# Nanobody substitutions at an interface with DNA polymerase V

The target was DNA polymerase V from Gammaproteobacteria, possibly a single domain of it.

Target sequence: MQVTLLKPREALSYQPLPLYSSSVPAGFPSPADDYIEDSLDLNEYLIKHPSSTFFARASGLSMVNAGIMDNALLVVDRSIDPQHEDIVIAAVDGELTCKILDKQASVLRAANISFAPIPISEETDCIIQGVVTHVINKLCTRS

Starting nanobody (the binder, numbered sequentially along the chain): EVQLVESGGGVVQPGGSLRLSCVASRISRGLGVMAWYRQTPGNQRDWLATIFWEDSTNYADSVKGRFTVSRDNAKNTVYLQMNSLRPEDTALYYCRDKLYNYWGQGTLVTVSS

Folding the sequences together gives this model.
């Protein structure tokens, strides 16, 4: 899956918006349960480490089985230590791609069986750019 | 960001041995995929050896059986044990953090009689 990097603004705005949640624990109905979270700012929610966080626009379908659709917006954090099966942004021979890190097989693989894994080897220039923490898929195209 | 510092280079006679060290500082994520390279003047850097997360290793044909890469994750250190050294092994030796493309400054190995 190819990706295009996007740069966050230098000054992040604070925009708290309503967050509605209605969850009732099984077997414990509570008429007095109000919605617990009453506001959410997406910058605060998504960007834990502003100096190490950037955005990427996904293109293609190689990660669709990981829930990343074509044109998805990805939140990427350079400061996270990649773990086995994390979704990463990597430069592979100079092309930015989104892949699953397989530490056990030492490969980058797609979330789509139709795509061959990329070995992490001397013959392939593979540079990790960061760990994908969130995906935002646009479902309504009228806006 | 991450800083890599090689050490252990020096002058050695043919057939001798050296052990190089590469210490990673300012690293919060642990050692990942680490590699050793060498360079002679006027030439590109030649890949020698790589060590992966689960300590699997891969070697260039020119050093296989003579060089061994290993690491100590508690010390954030990668080693290159060089045995049966030859005059053609004379070079500046570098360690590299492969997945983040950090390089050390190098340590000189001279093999001469």
């Amino acid at each position: 899956m190819q990706v295009t990097l996007l740069k966050p603004r230098e000054a992040l705005s604070y925009q708290p918006l309503p967050l509605y949640s209605s969850s009732v624990p099984a077997g414990f109905p509570s008429p007095a349960d109000d919605y617990i979270e009453d506001s959410l700012d997406l910058n605060e929610y998504l960007i834990k480490h502003p100096s190490s966080t950037f955005f990427a626009r996904a293109s293609g379908l190689s990660m669709v089985n990981a829930g990343i659709m074509d044109n998805a917006l990805l939140v990427v954090d350079r400061s996270i230590d990649p773990q086995h099966e994390d979704i990463v942004i990597a430069a592979v021979d100079g092309e930015l791609t989104c892949k699953i890190l397989d530490k056990q097989a030492s490969v980058l693989r797609a979330a789509n069986i139709s795509f061959a894994p990329i070995p992490i080897s001397e013959e392939t220039d593979c540079i990790i750019q960061g760990v994908v923490t969130h995906v935002i898929n646009k479902l309504c195209t009228r806006s | 960001e991450v800083q890599l510092v090689e050490s252990g280079g020096g002058v050695v006679q043919p057939g001798g041995s050296l052990r190089l060290s590469c210490v990673a500082s300012r690293i919060s994520r642990g050692l990942g995929v680490m590699a050793w390279y060498r360079q002679t003047p006027g030439n590109q850097r030649d890949w020698l050896a790589t060590i992966f997360w689960e300590d699997s290793t891969n070697y260039a044909d020119s050093v296989k059986g003579r060089f061994t890469v290993s690491r100590d994750n508690a010390k954030n250190t990668v080693y290159l044990q060089m045995n049966s050294l030859r005059p053609e092994d004379t070079a500046l030796y570098y360690c590299r953090d492969k997945l983040y493309n950090y390089w050390g400054q190098g340590t000189l190995v001279t093999v001469s009689s």

All structures were computed, and every statement about binding is a prediction from a modeled interface rather than a measurement.

## CDR2 and CDR3 against the target strands

The first variant, F52D+W53S+Y100S, was predicted to be strongly deleterious relative to the starting nanobody, which served as the initial template. In the template, binder F52 of CDR2 lay against target S106 and I120, and its neighbor W53 covered target L101, K103 and I120. Binder Y100 of CDR3 rested on target P82 and I128. Replacing these rings with small polar side chains presumably removed much of the buried nonpolar surface, and the variant could not be placed reliably on the target. The loss could not be assigned to any one substitution.

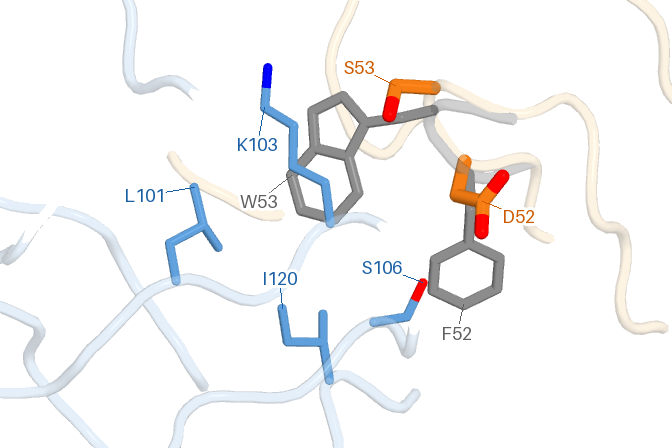
W53S and F52D, laid onto the template's pose, are shown with target L101, K103, S106 and I120 (old side chains gray, new ones orange, target residues blue). In every panel, a dashed line is a polar contact in that particular model; the discussion ignores those that don't recur across predictions.

With L99R, predicted affinity fell sharply. Binder L99 in CDR3 had fitted among target I120, C126 and I128, while its backbone hydrogen-bonded to that of I128. No dependable binding mode was found for the arginine variant, probably because a charged group is costly to bury among hydrophobic side chains.

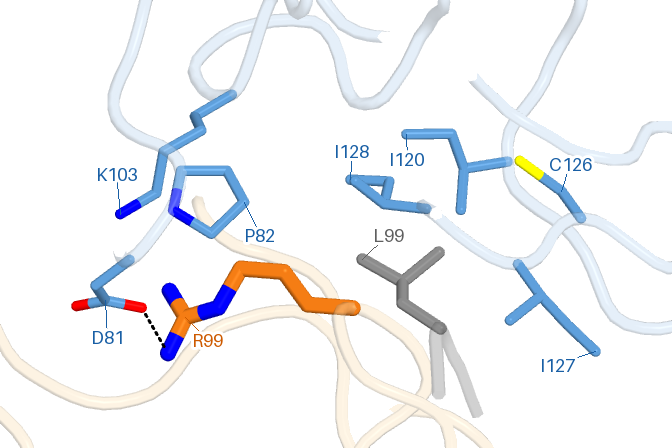
L99R is shown with target P82, I120, C126, I127 and I128.

F52N was predicted to impair binding severely, and its position on the target was uncertain. Asparagine is smaller and more polar than phenylalanine and offers little surface to replace the ring's contact with target S106 and I120. This variant showed that changing binder position 52 alone could disrupt the modeled complex.

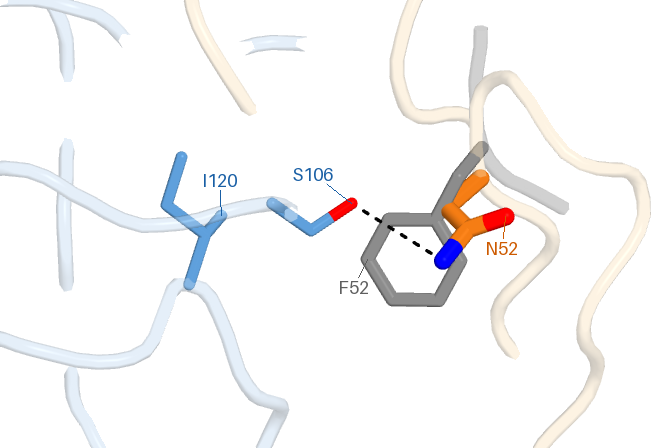
F52N is shown with target S106 and I120.

F52R also underperformed in silico, although by a smaller margin. A complex was still modeled, but the arginine only grazed target S106, I120, S121 and E122, and it made no salt bridge with E122. Its long side chain and flat guanidinium group may have been a partial substitute for the ring, without packing as closely.

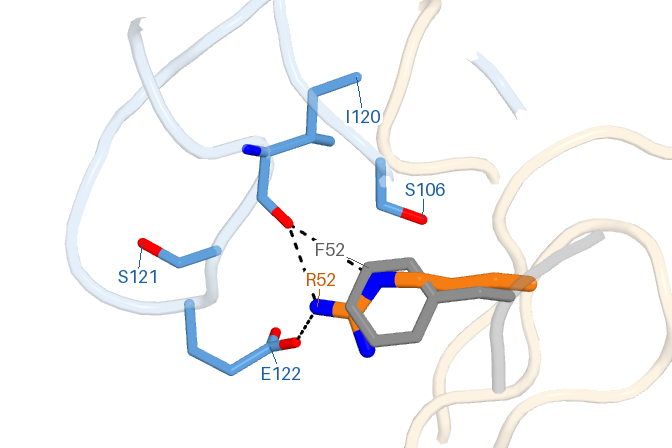
F52R is shown with target S106, I120, S121 and E122.

W53Y was predicted to be neutral. The tyrosine kept the contact with target K103 but lost those that tryptophan had made with L101 and I120. Meanwhile binder V33 came to rest against I120, which may have compensated. A smaller aromatic ring thus appeared acceptable at position 53, but it brought no advantage and was not carried forward.

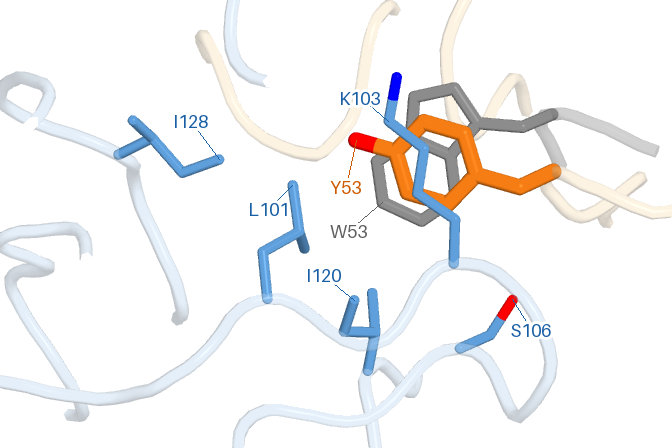
W53Y is shown with target L101, K103, S106, I120 and I128.

## The CDR loops around target P82 and S106

For R29Y+F52S+E54N, predicted affinity was far lower, and no reliable pose emerged. In the template, binder R29 of CDR1 lay against target D81, F52 contacted target S106 and I120, and E54 of CDR2 only brushed target Q104. The variant removed both a positive charge beside an aspartate and the ring at position 52. The latter might have been sufficient, given the result for F52N, but the individual effects were not separated.

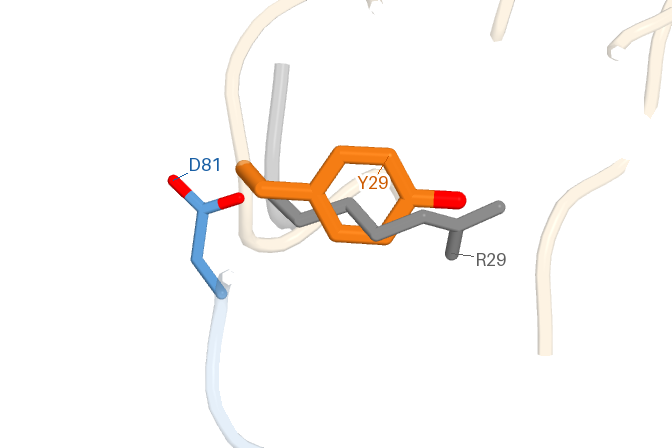
R29Y is shown with target D81.

L99F outperformed the template in silico. The phenylalanine preserved the backbone hydrogen bond and the packing with target I128, and it exchanged leucine's contacts with I120 and C126 for contacts with P82 and L101. The larger ring appeared to fill this hydrophobic site more fully while avoiding the charge that arginine had introduced.

Other parts of the interface adjusted as well. Binder V33 met target I120, W53 reached target S106, and framework residue W47 formed a hydrogen bond with target E122, while binder K98 lost its hydrogen bond to the backbone of target T124. The L99F variant became the template.

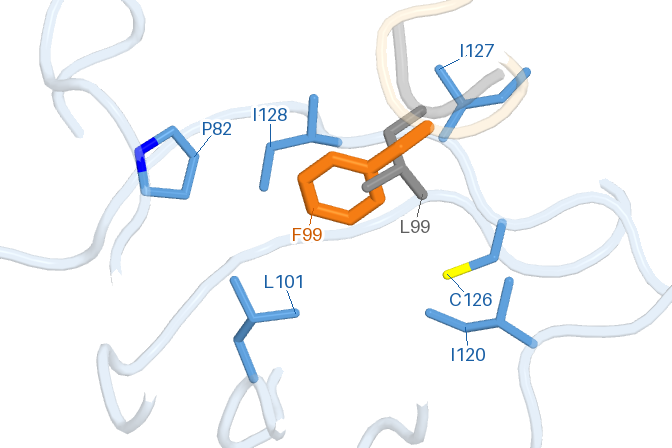
L99F is shown with target P82, L101, I120, C126, I127 and I128.

E54D was predicted to be strongly deleterious. In the new template, binder E54 formed a hydrogen bond with target S106. Aspartate, one methylene shorter, did not make this bond and had only marginal contact with target K103 and Q104. A carboxylate held near the interface without a partner could have been costly, although the contacts alone did not establish why the effect was so large.

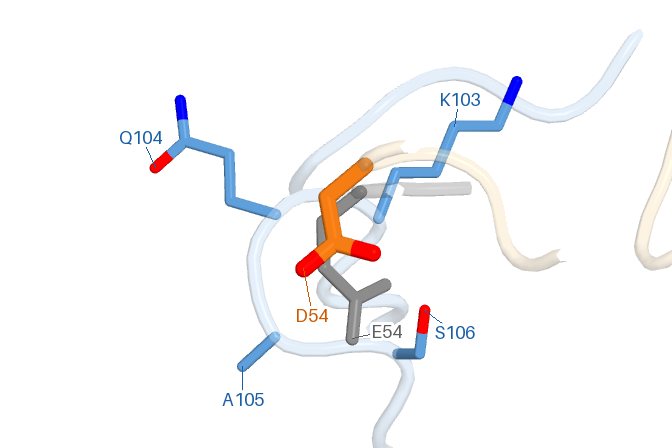
E54D is shown with target K103, Q104, A105 and S106.

Predicted affinity fell steeply with Y100M, and the model no longer settled on a trustworthy complex. Binder Y100 had lain against target P82 and I128, residues that F99 now also contacted. Methionine is hydrophobic but flexible, and it lacks the flat face that aromatic rings often present to proline. Nonpolar character alone therefore seemed insufficient here.

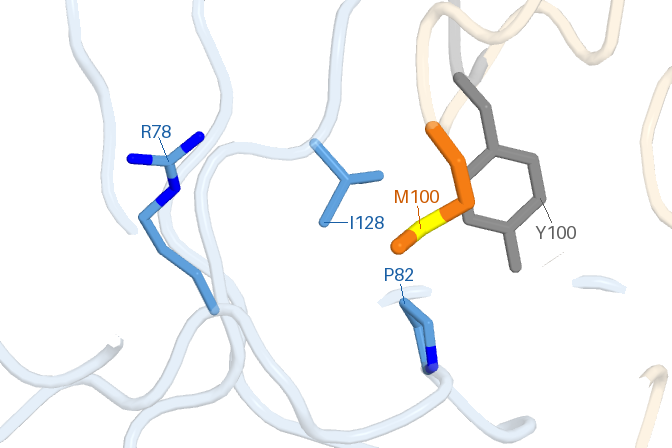
Y100M is shown with target R78, P82 and I128.

S28T left predicted affinity essentially unchanged. Binder S28 in CDR1 had hydrogen-bonded to target D81, whereas threonine made only a glancing contact with it. The adjacent binder R29 gained a hydrogen bond to the backbone of target R78, suggesting that CDR1 could trade one polar contact for another at little cost. The template kept its serine.

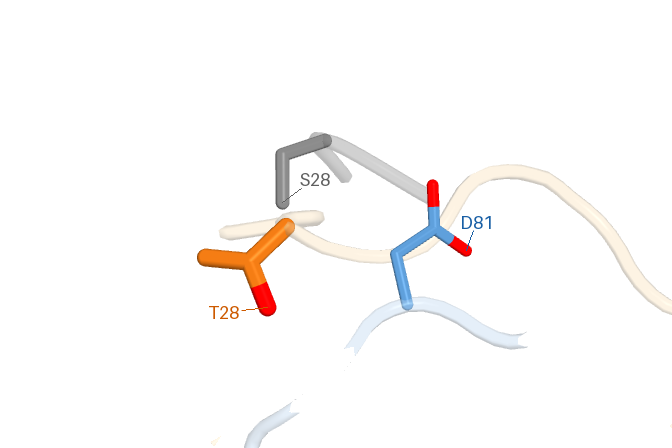
S28T is shown with target D81.

S28Y+R29N+W53E underperformed by a wide margin in silico and could not be positioned with confidence. It replaced binder S28 and R29, both in contact with target D81, together with W53, which in this template spanned target L101, K103, S106 and I120. Glutamate might in principle have paired with K103, but it would be a poor cover for the leucine and isoleucine. The CDR1 substitutions may also have contributed.

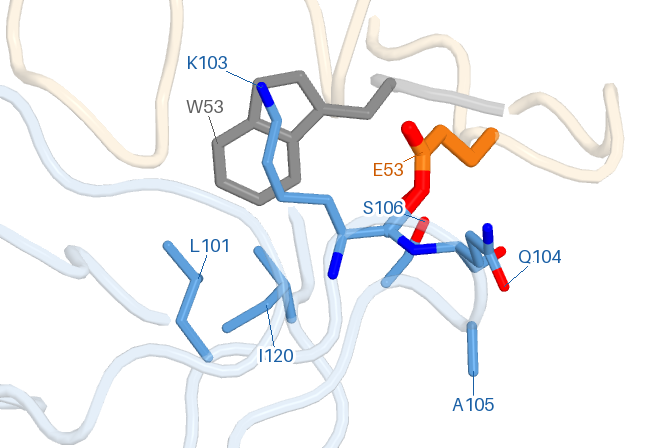
W53E is shown with target L101, K103, Q104, A105, S106 and I120.

On its own, W53Q was predicted to impair binding severely, again leaving the pose undetermined. Glutamine carries no charge, but it cannot reproduce the broad indole surface that lay over target L101, K103, S106 and I120. Together with the earlier tolerance of tyrosine, this suggested that binder position 53 needed an aromatic ring, though not necessarily tryptophan.

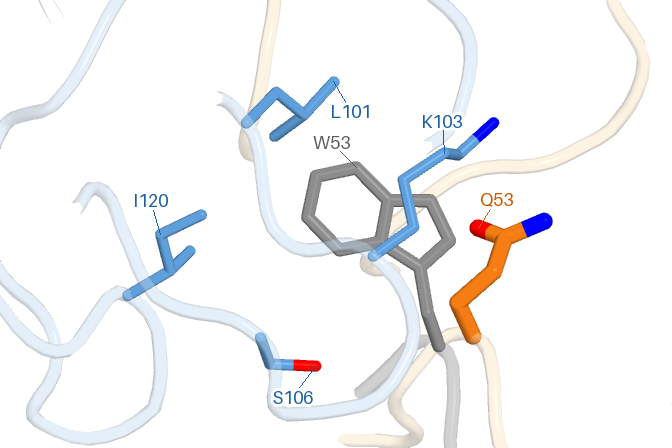
W53Q is shown with target L101, K103, S106 and I120.

## The target strand at I127 and I128, and the CDR2 contact site

Predicted affinity was much lower for N101I, which yielded no credible binding mode. Binder N101 in CDR3 had rested against target I127, so a hydrophobic replacement might have seemed a natural match. The contacts did not explain the result. One possibility is that the β-branched isoleucine disturbed the conformation of CDR3 close to its backbone pairing with target I128.

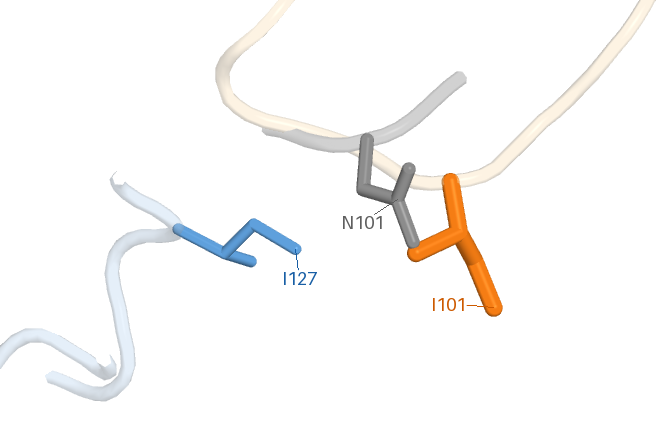
N101I, laid onto the template's pose, is shown with target I127.

F52L was predicted to be highly deleterious. In this template the ring of binder F52 packed against target S106, and with leucine the nanobody had no well-defined placement. Because leucine is also nonpolar, the result suggested that the size or flatness of the ring mattered beyond its hydrophobicity.

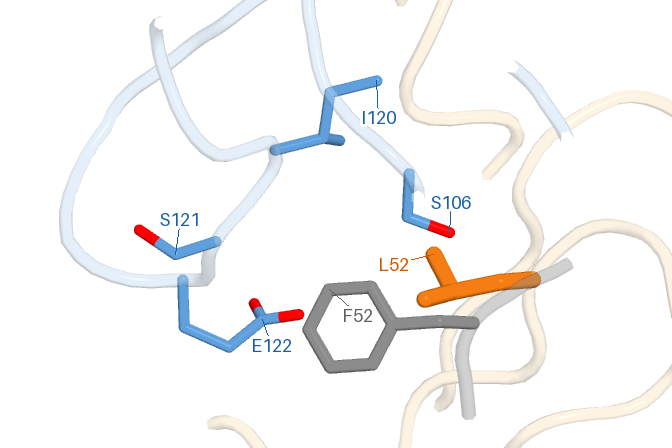
F52L is shown with target S106, I120, S121 and E122.

With S28N+F52M+Y100L, predicted affinity dropped markedly and the pose was again unreliable. The variant altered the serine that hydrogen-bonded to target D81 and put nonaromatic side chains in place of the rings facing target S106 and target P82 and I128. The outcome agreed with those of F52L and Y100M, but it did not reveal the share of each substitution.

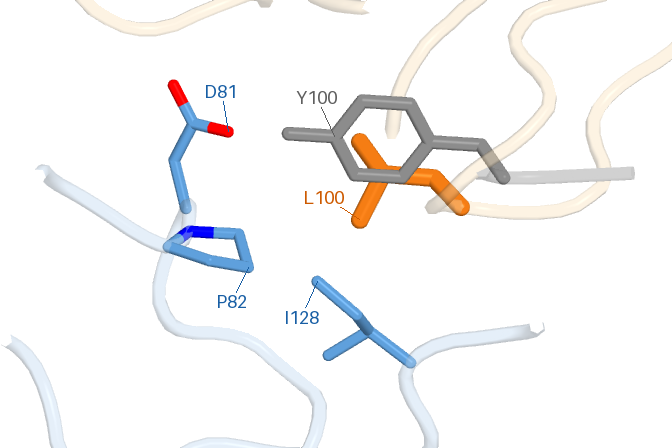
Y100L is shown with target D81, P82 and I128.

## CDR1 at the R78–D81 loop and CDR2 near S106

R29K was predicted to improve binding. Binder R29 had simply lain against target D81. Lysine retained that contact, added packing with target S79, and donated a hydrogen bond to the backbone of target R78. Its slimmer end group may have fitted this loop better while preserving a positive charge near the aspartate. R29K joined L99F in the template.

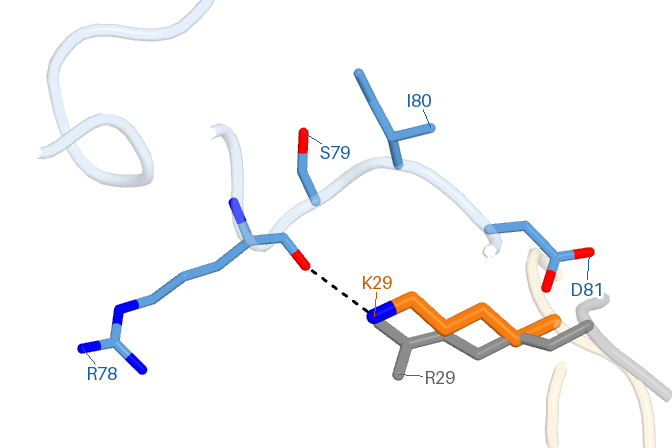
R29K is shown with target R78, S79, I80 and D81.

F52I underperformed the updated template heavily in silico. Binder F52 here contacted both target S106 and I120, and the isoleucine variant gave no convincing complex. As with leucine, a branched aliphatic side chain apparently could not stand in for the planar ring.

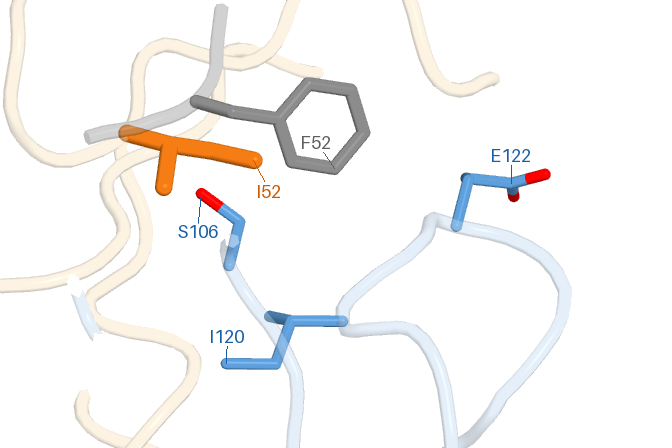
F52I is shown with target S106, I120 and E122.

For S28D+F52Y+E54A, predicted affinity rose. Binder S28 had no persistent target contact in this template, and the aspartate replacing it only skirted target D81, although the backbone of binder G30 gained a hydrogen bond to D81. Y52 kept an aromatic ring against target S106 and contacted S121 in place of I120, a more polar setting that may have suited tyrosine. A54 gave up the glutamate's hydrogen bond to S106 and scarcely reached target K103 and Q104. Binder W53 also lost its contact with S106.

The gain could not be credited to any single substitution. It did show that the E54 hydrogen bond was dispensable in this setting, so the penalty for E54D may have reflected an awkwardly placed carboxylate more than a missing bond. All three substitutions were retained.

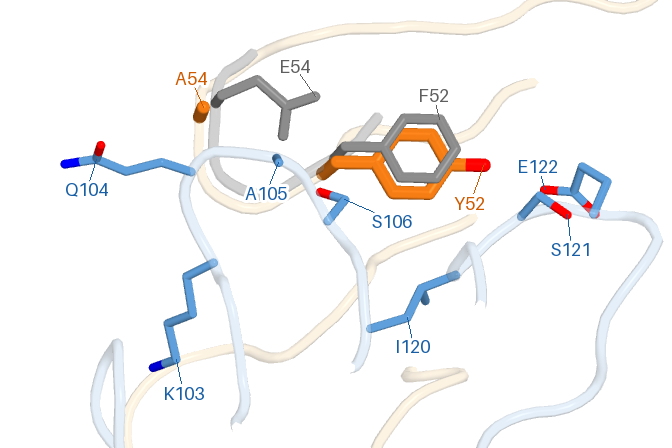
F52Y and E54A are shown with target K103, Q104, A105, S106, I120, S121 and E122.

## The assembled interface

The best design overall was S28D+R29K+F52Y+E54A+L99F. Its predicted affinity was far higher than that of the starting nanobody, and its interface was modeled with confidence.

Final sequence: EVQLVESGGGVVQPGGSLRLSCVASRIDKGLGVMAWYRQTPGNQRDWLATIYWADSTNYADSVKGRFTVSRDNAKNTVYLQMNSLRPEDTALYYCRDKFYNYWGQGTLVTVSS

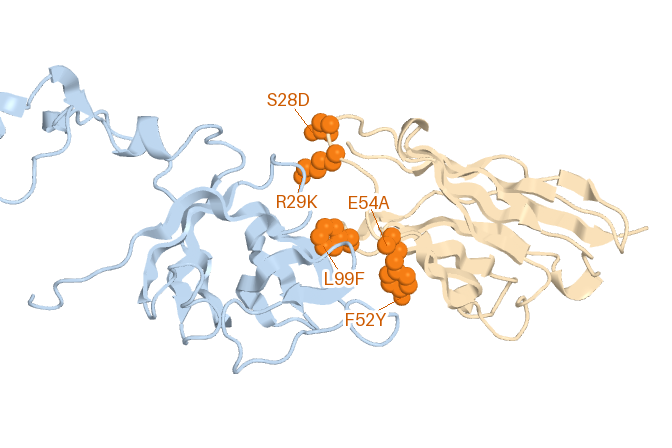
The whole final complex is shown with the target in pale blue, the binder in pale orange, and side chains that differ from the start as orange spheres.

The predictions favored an aromatic core with polar contacts around it. In CDR3, they favored phenylalanine at binder position 99, set against target P82, L101 and I128 and paired with the I128 backbone, followed by tyrosine at 100 and asparagine at 101. In CDR2, they favored phenylalanine or tyrosine at 52 against target S106, and tryptophan at 53 over target L101, K103 and I120, with tyrosine comparable where it was tested.

At the periphery, lysine was preferred at binder position 29, beside target R78, S79 and D81, while position 28 was more permissive. Target E122 formed a further polar anchor in the final model, hydrogen-bonding with binder W47 and T50 and making a salt bridge with K98, although these binder positions were never varied.

The predictions disfavored arginine at binder position 99, isoleucine at 101, and aspartate at 54, where glutamate and alanine were both compatible with the modeled complex. Above all, they argued against removing the rings at 52, 53 and 100: every variant that did so had lower predicted affinity, even when the replacement was hydrophobic.